User: The target is a sulfurase from Betaproteobacteria.

Target sequence: MHIERLYIGLPDHCQVEHQRVELSAGAGIVGDRYFGRADEPGQNITLIEAEVLEAFALAHHRAIDFSISRRNVITRGLRLNELVGREFQLGGLRLRGVELCEPCAGLGQSLASAELPAPAIVRYFLRRGGLRADVLSSGTLSVGDGFLPSPAPAAA

Starting minibinder: MEPSDYIRKVRKGFETGKMKNPDGESSEKVIKMLEEALPLYKDEEEHRKIIERGIAYFKEKKAKE

Structure prediction before any mutation:
Amino acid sequence: MHIERLYIGLPDHCQVEHQRVELSAGAGIVGDRYFGRADEPGQNITLIEAEVLEAFALAHHRAIDFSISRRNVITRGLRLNELVGREFQLGGLRLRGVELCEPCAGLGQSLASAELPAPAIVRYFLRRGGLRADVLSSGTLSVGDGFLPSPAPAAA
Amino acid sequence: MEPSDYIRKVRKGFETGKMKNPDGESSEKVIKMLEEALPLYKDEEEHRKIIERGIAYFKEKKAKE
């Protein structure tokens, strides 16, 4: 259970791969196009499972490209949907899962073909689109950093 | 912001009863982004309903501006 890839998103939607990124508590990833957005929860950082992107690529006979997700953190071995409403750690840094990501419109548009229309791509990524989280502690996040879970939330 | 970001903020606005223009964008821009998103979600009833309701809301708001 670890970080597979890290990306910073630029204003032109370009995803730039990094081995290390700096997290600022309450603000997100330094250099990311959404850095400093704090008008509501869930804007600091985004994560998606490498397994979801790999399964998509395999099912549709495409090369694996983690940057297509436009998420910041590509995880391995994590079940991100279970982290909604929970604190967790990556690389010793504290985060809180806020909500699932909606499928990215760019995924639907950029990946569409005659055999795989954009609505089908959107449907695949519903509830597989990753996790929106907030950054609770500042520090460096690196490729290969490990995961520590928090206790399950109490039953409602 | 991408069209999916507009859907997210509009859903939250309906859920909380405190609708704001996403990212402070004009109502015209919000309508345009929601209309661009609609065909991508044509097979998803819940998303389509939220998008359509959002379009109607911001068209009415624009008419009052």
């Amino acid at each position: 259970m670890h970080i597979e890839r890290l990306y910073i998103g630029l204003p032109d939607h370009c995803q730039v791969e990094h081995q290390r990124v700096e997290l600022s508590a309450g603000a997100g990833i330094v250099g990311d196009r959404y850095f400093g957005r704090a008008d509501e929860p869930g804007q600091n950082i985004t994560l998606i499972e490498a397994e979801v992107l790999e399964a998509f690529a395999l099912a549709h006979h495409r090369a694996i490209d983690f940057s297509i997700s436009r998420r910041n953190v590509i995880t391995r071995g994590l079940r991100l949907n279970e982290l909604v409403g929970r604190e967790f750690q990556l690389g010793g840094l504290r985060l809180r899962g806020v909500e699932l990501c909606e499928p990215c419109a760019g995924l639907g548009q950029s990946l569409a073909s005659a055999e795989l229309p954009a609505p089908a791509i959107v449907r695949y990524f519903l509830r597989r689109g990753g996790l929106r989280a907030d950054v609770l502690s500042s520090g460096t996040l690196s490729v290969g950093d490990g995961f520590l879970p928090s206790p399950a939330p109490a039953a409602a | 912001m991408e069209p999916s970001d507009y859907i997210r903020k509009v859903r939250k606005g309906f859920e909380t009863g405190k609708m704001k223009n996403p990212d402070g964008e004009s109502s015209e821009k919000v309508i345009k982004m929601l209309e661009e998103a609609l065909p991508l979600y044509k097979d998803e009833e819940e998303h389509r309903k939220i998008i359509e309701r959002g379009i109607a809301y911001f068209k009415e708001k624009k008419a009052k501006e």

Reply: All structures and outcomes here are computed predictions, untested by experiment.

User: The first step puts methionine in place of the binder's Lys12, leucine in place of Asp23 and aspartate in place of Glu44. The originals form salt bridges with target Glu40, Arg37 and Arg123, respectively. Is this worth synthesizing for tighter binding?

Reply: No, it is predicted to bind worse, so the starting design stays. The variant has no reliable placement on the target. Disturbing several charge pairs may be responsible, but no single mutation can be blamed.

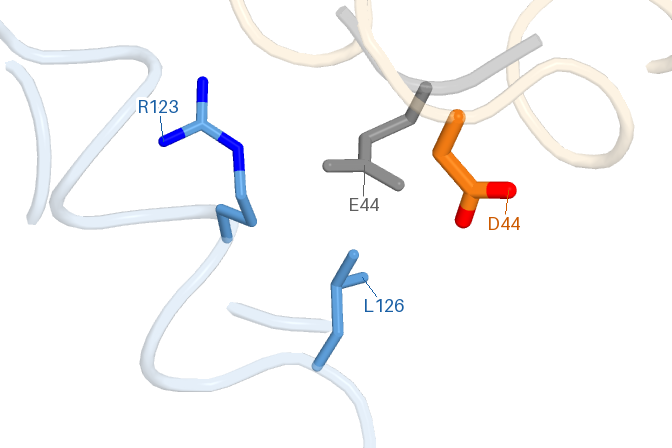
Aspartate (orange) in place of Glu44 (gray), with target Arg123 and Leu126 (blue). Only one of the repeated predictions is pictured each time, with dashes for its possible hydrogen bonds; the text goes by what most predictions agree on, which may be fewer bonds.

User: Binder Arg11 pairs with target Glu102. Would tyrosine in place of Arg11 hurt binding?

Reply: Yes, it's predicted to hurt, and is dropped. No dependable bound structure emerges. Neutral tyrosine probably cannot substitute for a positive charge facing that carboxylate.

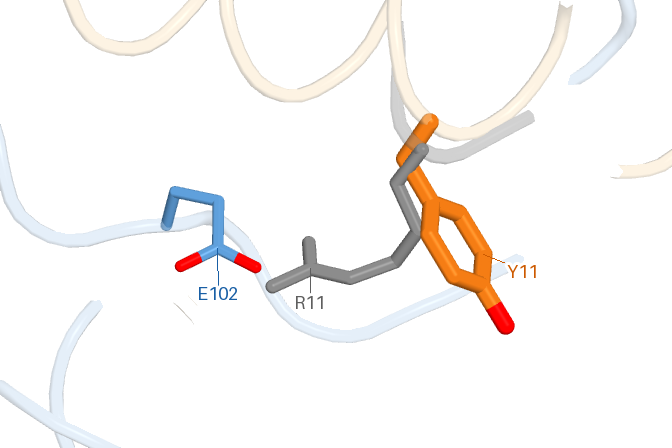
Tyrosine in place of Arg11, with target Glu102.

User: Take aspartate in place of Glu2, tryptophan in place of Arg8 and tyrosine in place of Leu38. Glu2 pairs with target Arg33 and Arg70, Arg8 with target Glu40 and Glu99, and Leu38 has no stable contact. Might this bind more poorly?

Reply: No; it is expected to bind better and becomes the running best. Asp2 hydrogen-bonds to the backbone of target Ala105 and Gly106, at a helix start, where a short carboxylate is generally welcome. Trp8 lies against target Gln43, Glu99 and Arg132, hydrogen-bonding to Glu99, while Tyr38 makes no lasting contact. This step cannot apportion the credit.

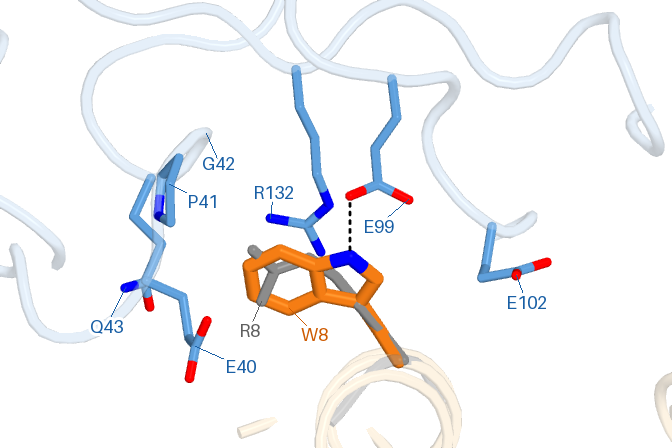
Tryptophan in place of Arg8, with target Glu40, Gln43, Glu99 and Arg132.

User: Glu44, in a binder loop, now just rests against target Leu126. Characterise the outcome of methionine in place of Glu44.

Reply: Improved binding is predicted, and the mutation is kept. Met44 lies against both Arg123 and Leu126 of the target. Its long, nonpolar side chain probably suits the leucine and the arginine's hydrocarbon stem.

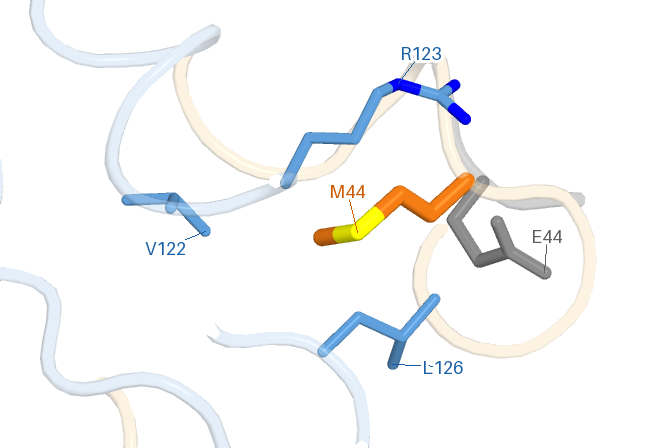
Methionine in place of Glu44, with target Val122, Arg123 and Leu126.

User: Trp8, in the binder's first helix, touches target Gln43, Glu99 and Arg132. Is arginine in place of Trp8 worth making?

Reply: Yes, predicted binding improves, giving a new running best. Arg8 regains its salt bridges to target Glu40 and Glu99, which apparently outweigh repulsion from target Arg132. The earlier gain therefore probably comes from Asp2, Tyr38 or both.

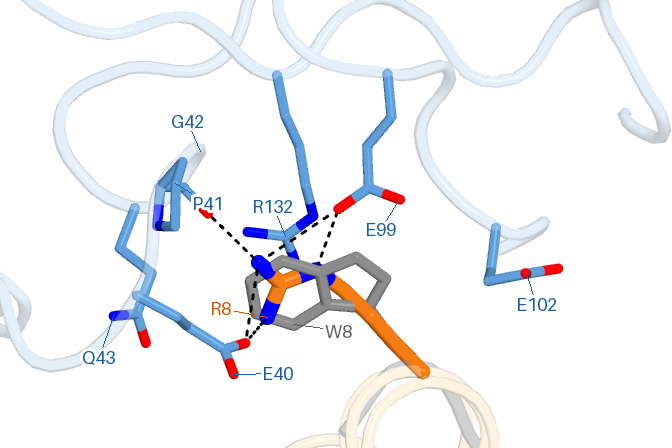
Arginine in place of Trp8, with target Glu40, Glu99 and Arg132.

User: Would aspartate in place of Met44, which leans on target Arg123 and Leu126, hurt binding?

Reply: Yes, it's predicted to hurt badly, so Met44 stays. Asp44 still touches Leu126 and pairs with target Arg127, but leaves Arg123, and binder Lys9 loses its hydrogen bond to target Gln43. The new salt bridge seems a poor trade for nonpolar packing.

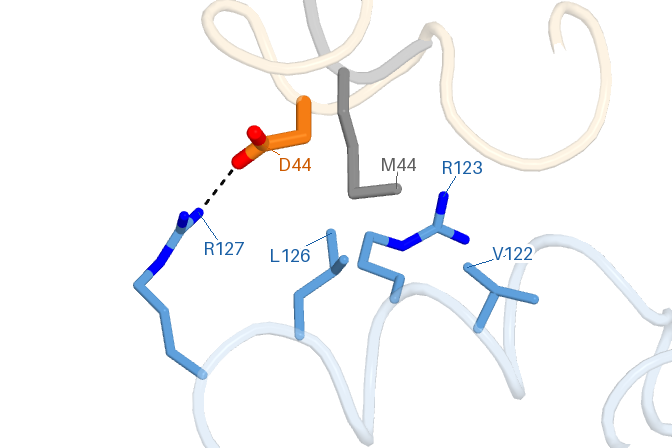
Aspartate in place of Met44, with target Arg123, Leu126 and Arg127.

User: Tyr41, in the binder's second helix, hydrogen-bonds to the backbone of target Pro103 and Ala105 and sits against Ala105 and Val122. Might leucine in place of Tyr41 bind more poorly?

Reply: Yes, far poorer binding is expected, and Tyr41 stays. Leucine keeps only the Val122 contact, probably because it lacks both the ring's reach and the hydroxyl that engages the backbone.

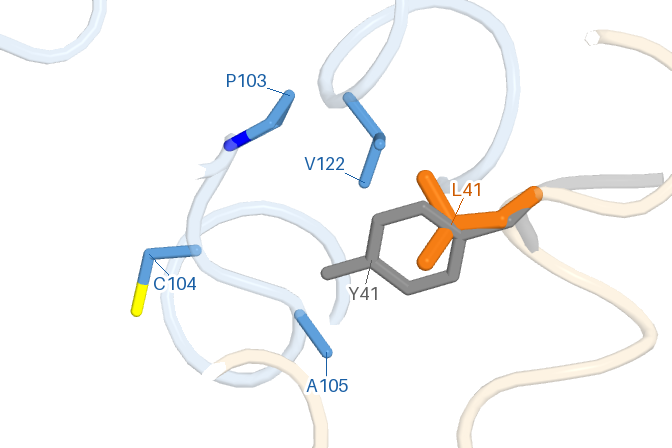
Leucine in place of Tyr41, with target Pro103, Ala105 and Val122.

User: Characterise aspartate in place of Gly24, glutamate in place of Pro39 and aspartate in place of Met44, together. Gly24 has no stable contact, Pro39 grazes target Pro119, and Met44 meets target Arg123 and Leu126.

Reply: Severely impaired binding is predicted, so none is kept. The binder docks differently, with Asp44 pairing with target Arg128 and neither Asp24 nor Glu39 holding a contact. Asp44 is already unfavorable alone, though the others may contribute.

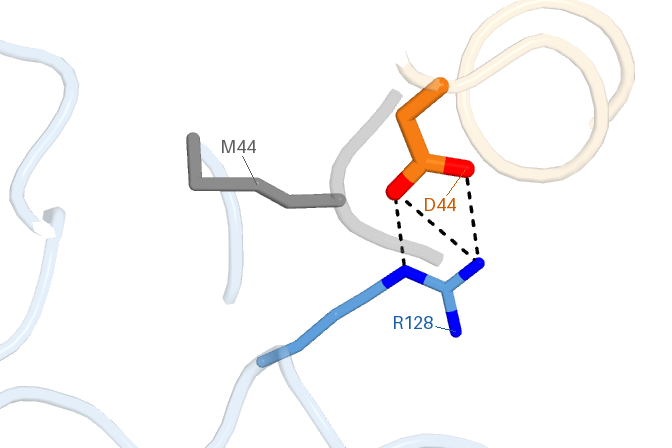
Aspartate in place of Met44, with target Arg128 and the old binder laid onto the new pose.

User: Ala63, in the binder's third helix, has no regular partner on the target. Is lysine in place of Ala63 worth synthesizing?

Reply: Probably not; predicted binding looks unchanged, and Ala63 stays. Lysine finds no partner either, presumably because this position lies away from the interface.

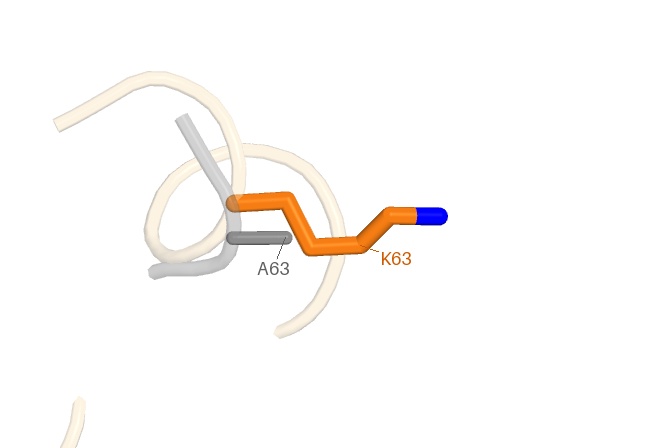
Lysine in place of Ala63, with no target residue close enough to draw.

User: Consider tyrosine in place of Asp2, arginine in place of Lys12 and glutamate in place of Asp23. The originals now pair with target Arg70, Glu99 and Arg37, respectively, and Asp2 also holds the target backbone. Would this hurt?

Reply: Yes, a large loss is predicted, and the running best stands. Tyr2 hydrogen-bonds to target His13 and Arg33 instead of the Ala105 and Gly106 backbone. Arg12 switches to target Glu40, while Glu23 keeps Arg37 but nears the target's negative Asp39. Lost backbone bonds and added repulsion are plausible causes, though neither is isolated.

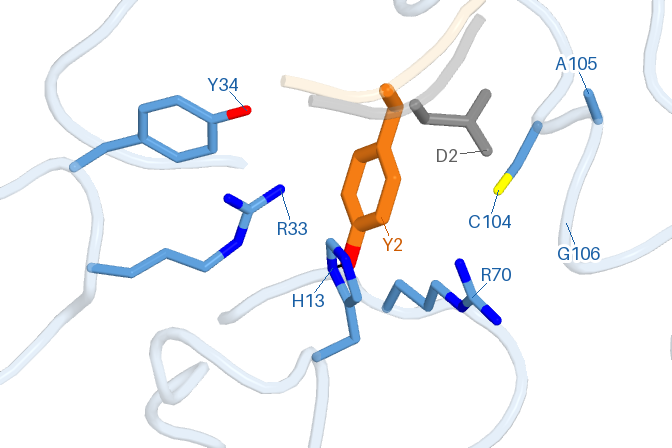
Tyrosine in place of Asp2, with target His13, Arg33, Arg70, Ala105 and Gly106.

User: Now take arginine in place of Met1, asparagine in place of Asp23 and phenylalanine in place of Tyr41. Met1 brushes target Tyr34 and Arg37, Asp23 pairs with that arginine, and Tyr41 bonds to the target backbone. Might binding be poorer?

Reply: Yes, poorer binding is expected, so these are dropped. Arg1 and Asn23 hold no stable contacts. Phe41 rests on target Pro103 and Val122 without hydrogen bonds, though binder Ser4 gains one to the Pro103 backbone. The missing hydroxyl and salt bridge could both matter.

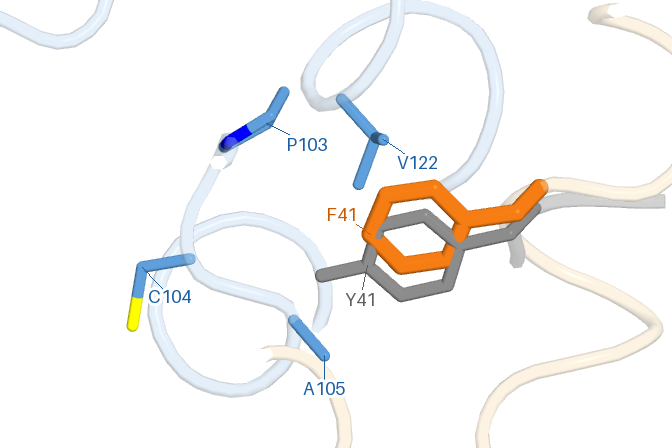
Phenylalanine in place of Tyr41, with target Pro103, Ala105 and Val122.

User: Characterise glutamate in place of Arg8, aspartate in place of Arg11 and proline in place of Leu40. The arginines pair with target Glu40, Glu99 and Glu102; Leu40 nestles against target Ala105, Gln109, Ala118 and Pro119.

Reply: Greatly impaired binding is predicted, and the variant is discarded. It cannot be placed reliably, so its contacts are unknown. Acids facing glutamates would likely repel, and proline may distort the binder's second helix.

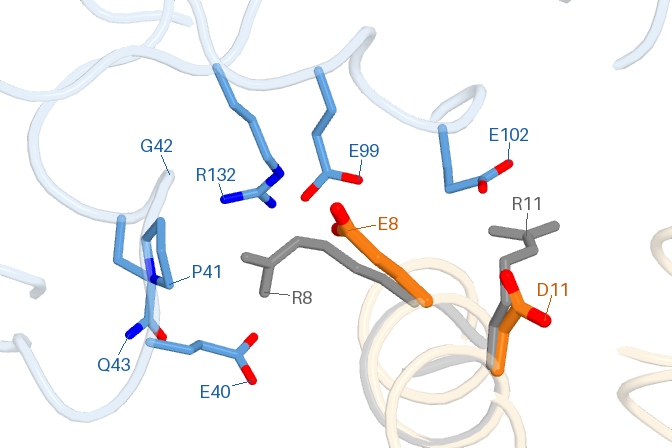
Glutamate in place of Arg8 and aspartate in place of Arg11, laid onto the earlier pose, with target Glu40, Glu99 and Glu102.

User: Binder Lys9 pairs with target Asp39 and Glu40 and hydrogen-bonds to Gln43, close to the target's positive Arg37. Is histidine in place of Lys9 worth making?

Reply: Probably not; computed binding is about the same, so Lys9 stays. Yet His9 keeps none of those contacts. Perhaps lysine's attractions are offset by repulsion from Arg37, leaving little to lose.

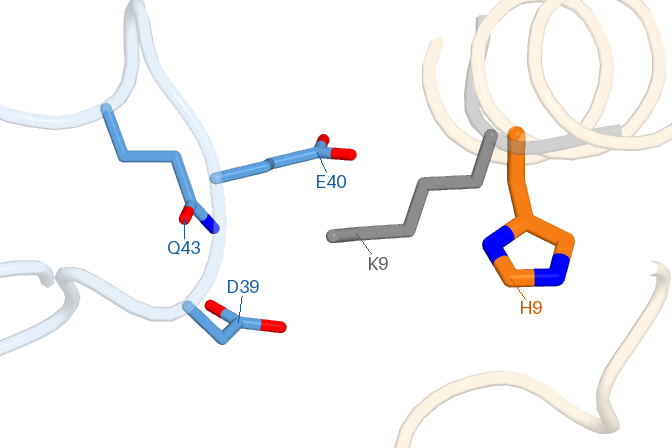
Histidine in place of Lys9, with target Asp39, Glu40 and Gln43.

User: Would tyrosine in place of Ser4, serine in place of Lys9 and asparagine in place of His47 hurt? Ser4 skims target Glu102 through Ala105, Lys9 has the contacts just described, and His47 hydrogen-bonds to target Glu102.

Reply: Yes, they're predicted to hurt greatly, and none is kept. No trustworthy complex emerges. Since position 9 tolerates histidine, crowding by Tyr4 or loss of the His47 bond seems likelier, but neither is tested alone.

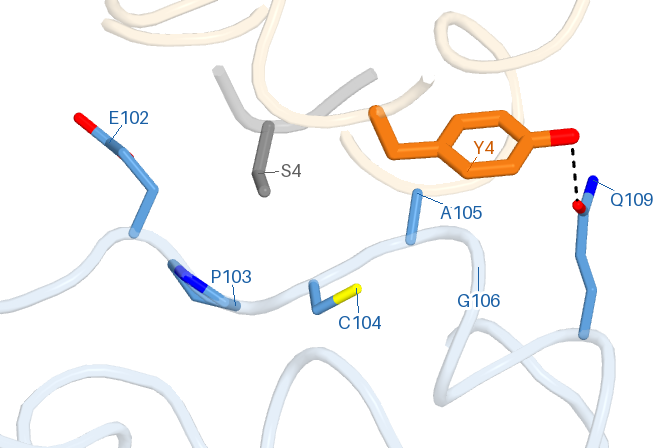
Tyrosine in place of Ser4, with target Glu102, Pro103, Cys104 and Ala105.

User: Might arginine in place of Lys9, which engages target Asp39, Glu40 and Gln43, bind more poorly?

Reply: No; similar binding is expected, and Lys9 remains. Arg9 keeps Asp39 and Gln43, loses Glu40 and still sits near target Arg37. This again suggests that the position contributes little overall.

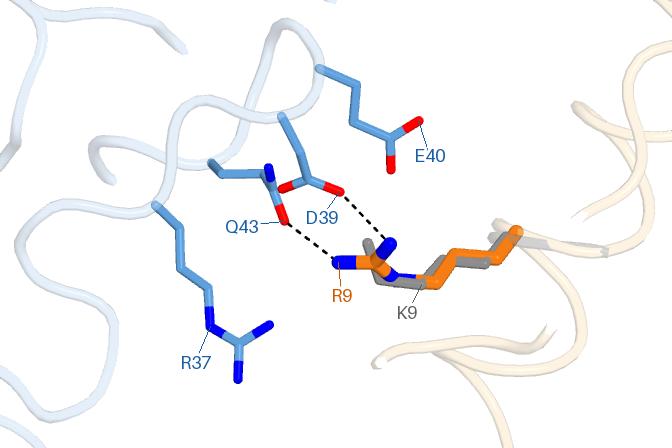
Arginine in place of Lys9, with target Arg37, Asp39, Glu40 and Gln43.

User: Characterise valine in place of Met44, the binder residue lying against target Arg123 and Leu126.

Reply: Strongly impaired binding is predicted, so Met44 stays. Valine touches the same residues, so the contacts alone don't explain the loss. A short, branched side chain may fit this surface less well than long, flexible methionine.

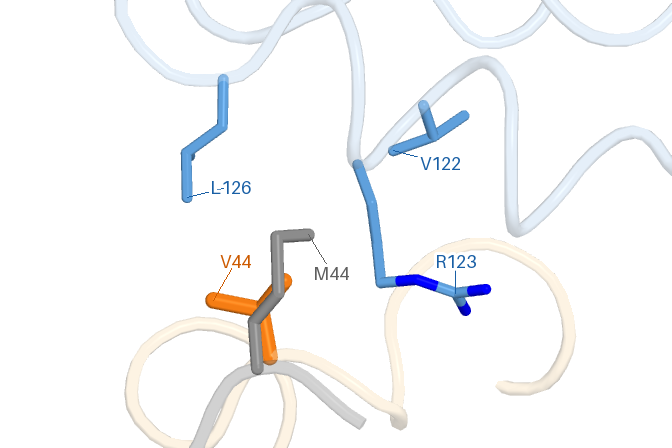
Valine in place of Met44, with target Val122, Arg123 and Leu126.

User: Which design is best overall, and what does this target want?

Reply: The best carries aspartate in place of Glu2, tyrosine in place of Leu38 and methionine in place of Glu44. It is predicted to bind far better than the start, with a confidently modelled interface.

Final sequence: MDPSDYIRKVRKGFETGKMKNPDGESSEKVIKMLEEAYPLYKDMEEHRKIIERGIAYFKEKKAKE

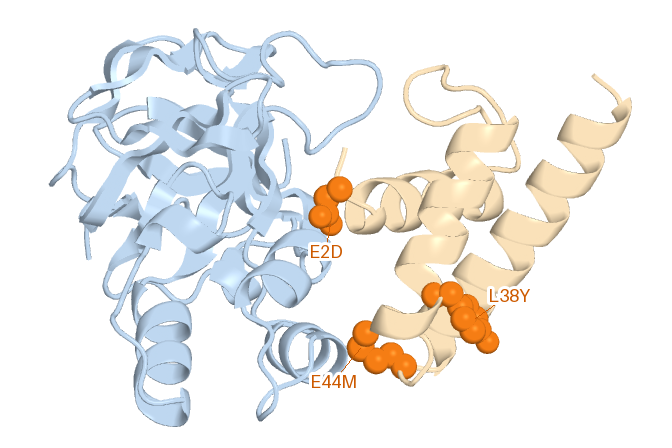
The final complex, with the target pale blue, the binder pale orange and side chains that differ from the start as orange spheres.

The predictions favor arginines at binder positions 8 and 11, facing the target's acidic Glu40, Glu99 and Glu102. They favor tyrosine at 41, combining ring packing with backbone hydrogen bonds, and methionine at 44 against target Arg123 and Leu126, where being nonpolar is not enough.

With less certainty, because these positions change only in groups, they favor aspartate at 2 for the target backbone at Ala105 and Gly106, a small residue at 4, leucine at 40 for packing, and binder Lys12, Asp23 and His47 for target Glu99, Arg37 and Glu102, respectively. Positions 9 and 63 tolerate the mutations tried, and Tyr38 has no evident interface role.

The predictions argue against aromatic replacements for the two arginines, and probably acidic ones, against leucine at 41, and against short side chains at 44, even one that gains a salt bridge.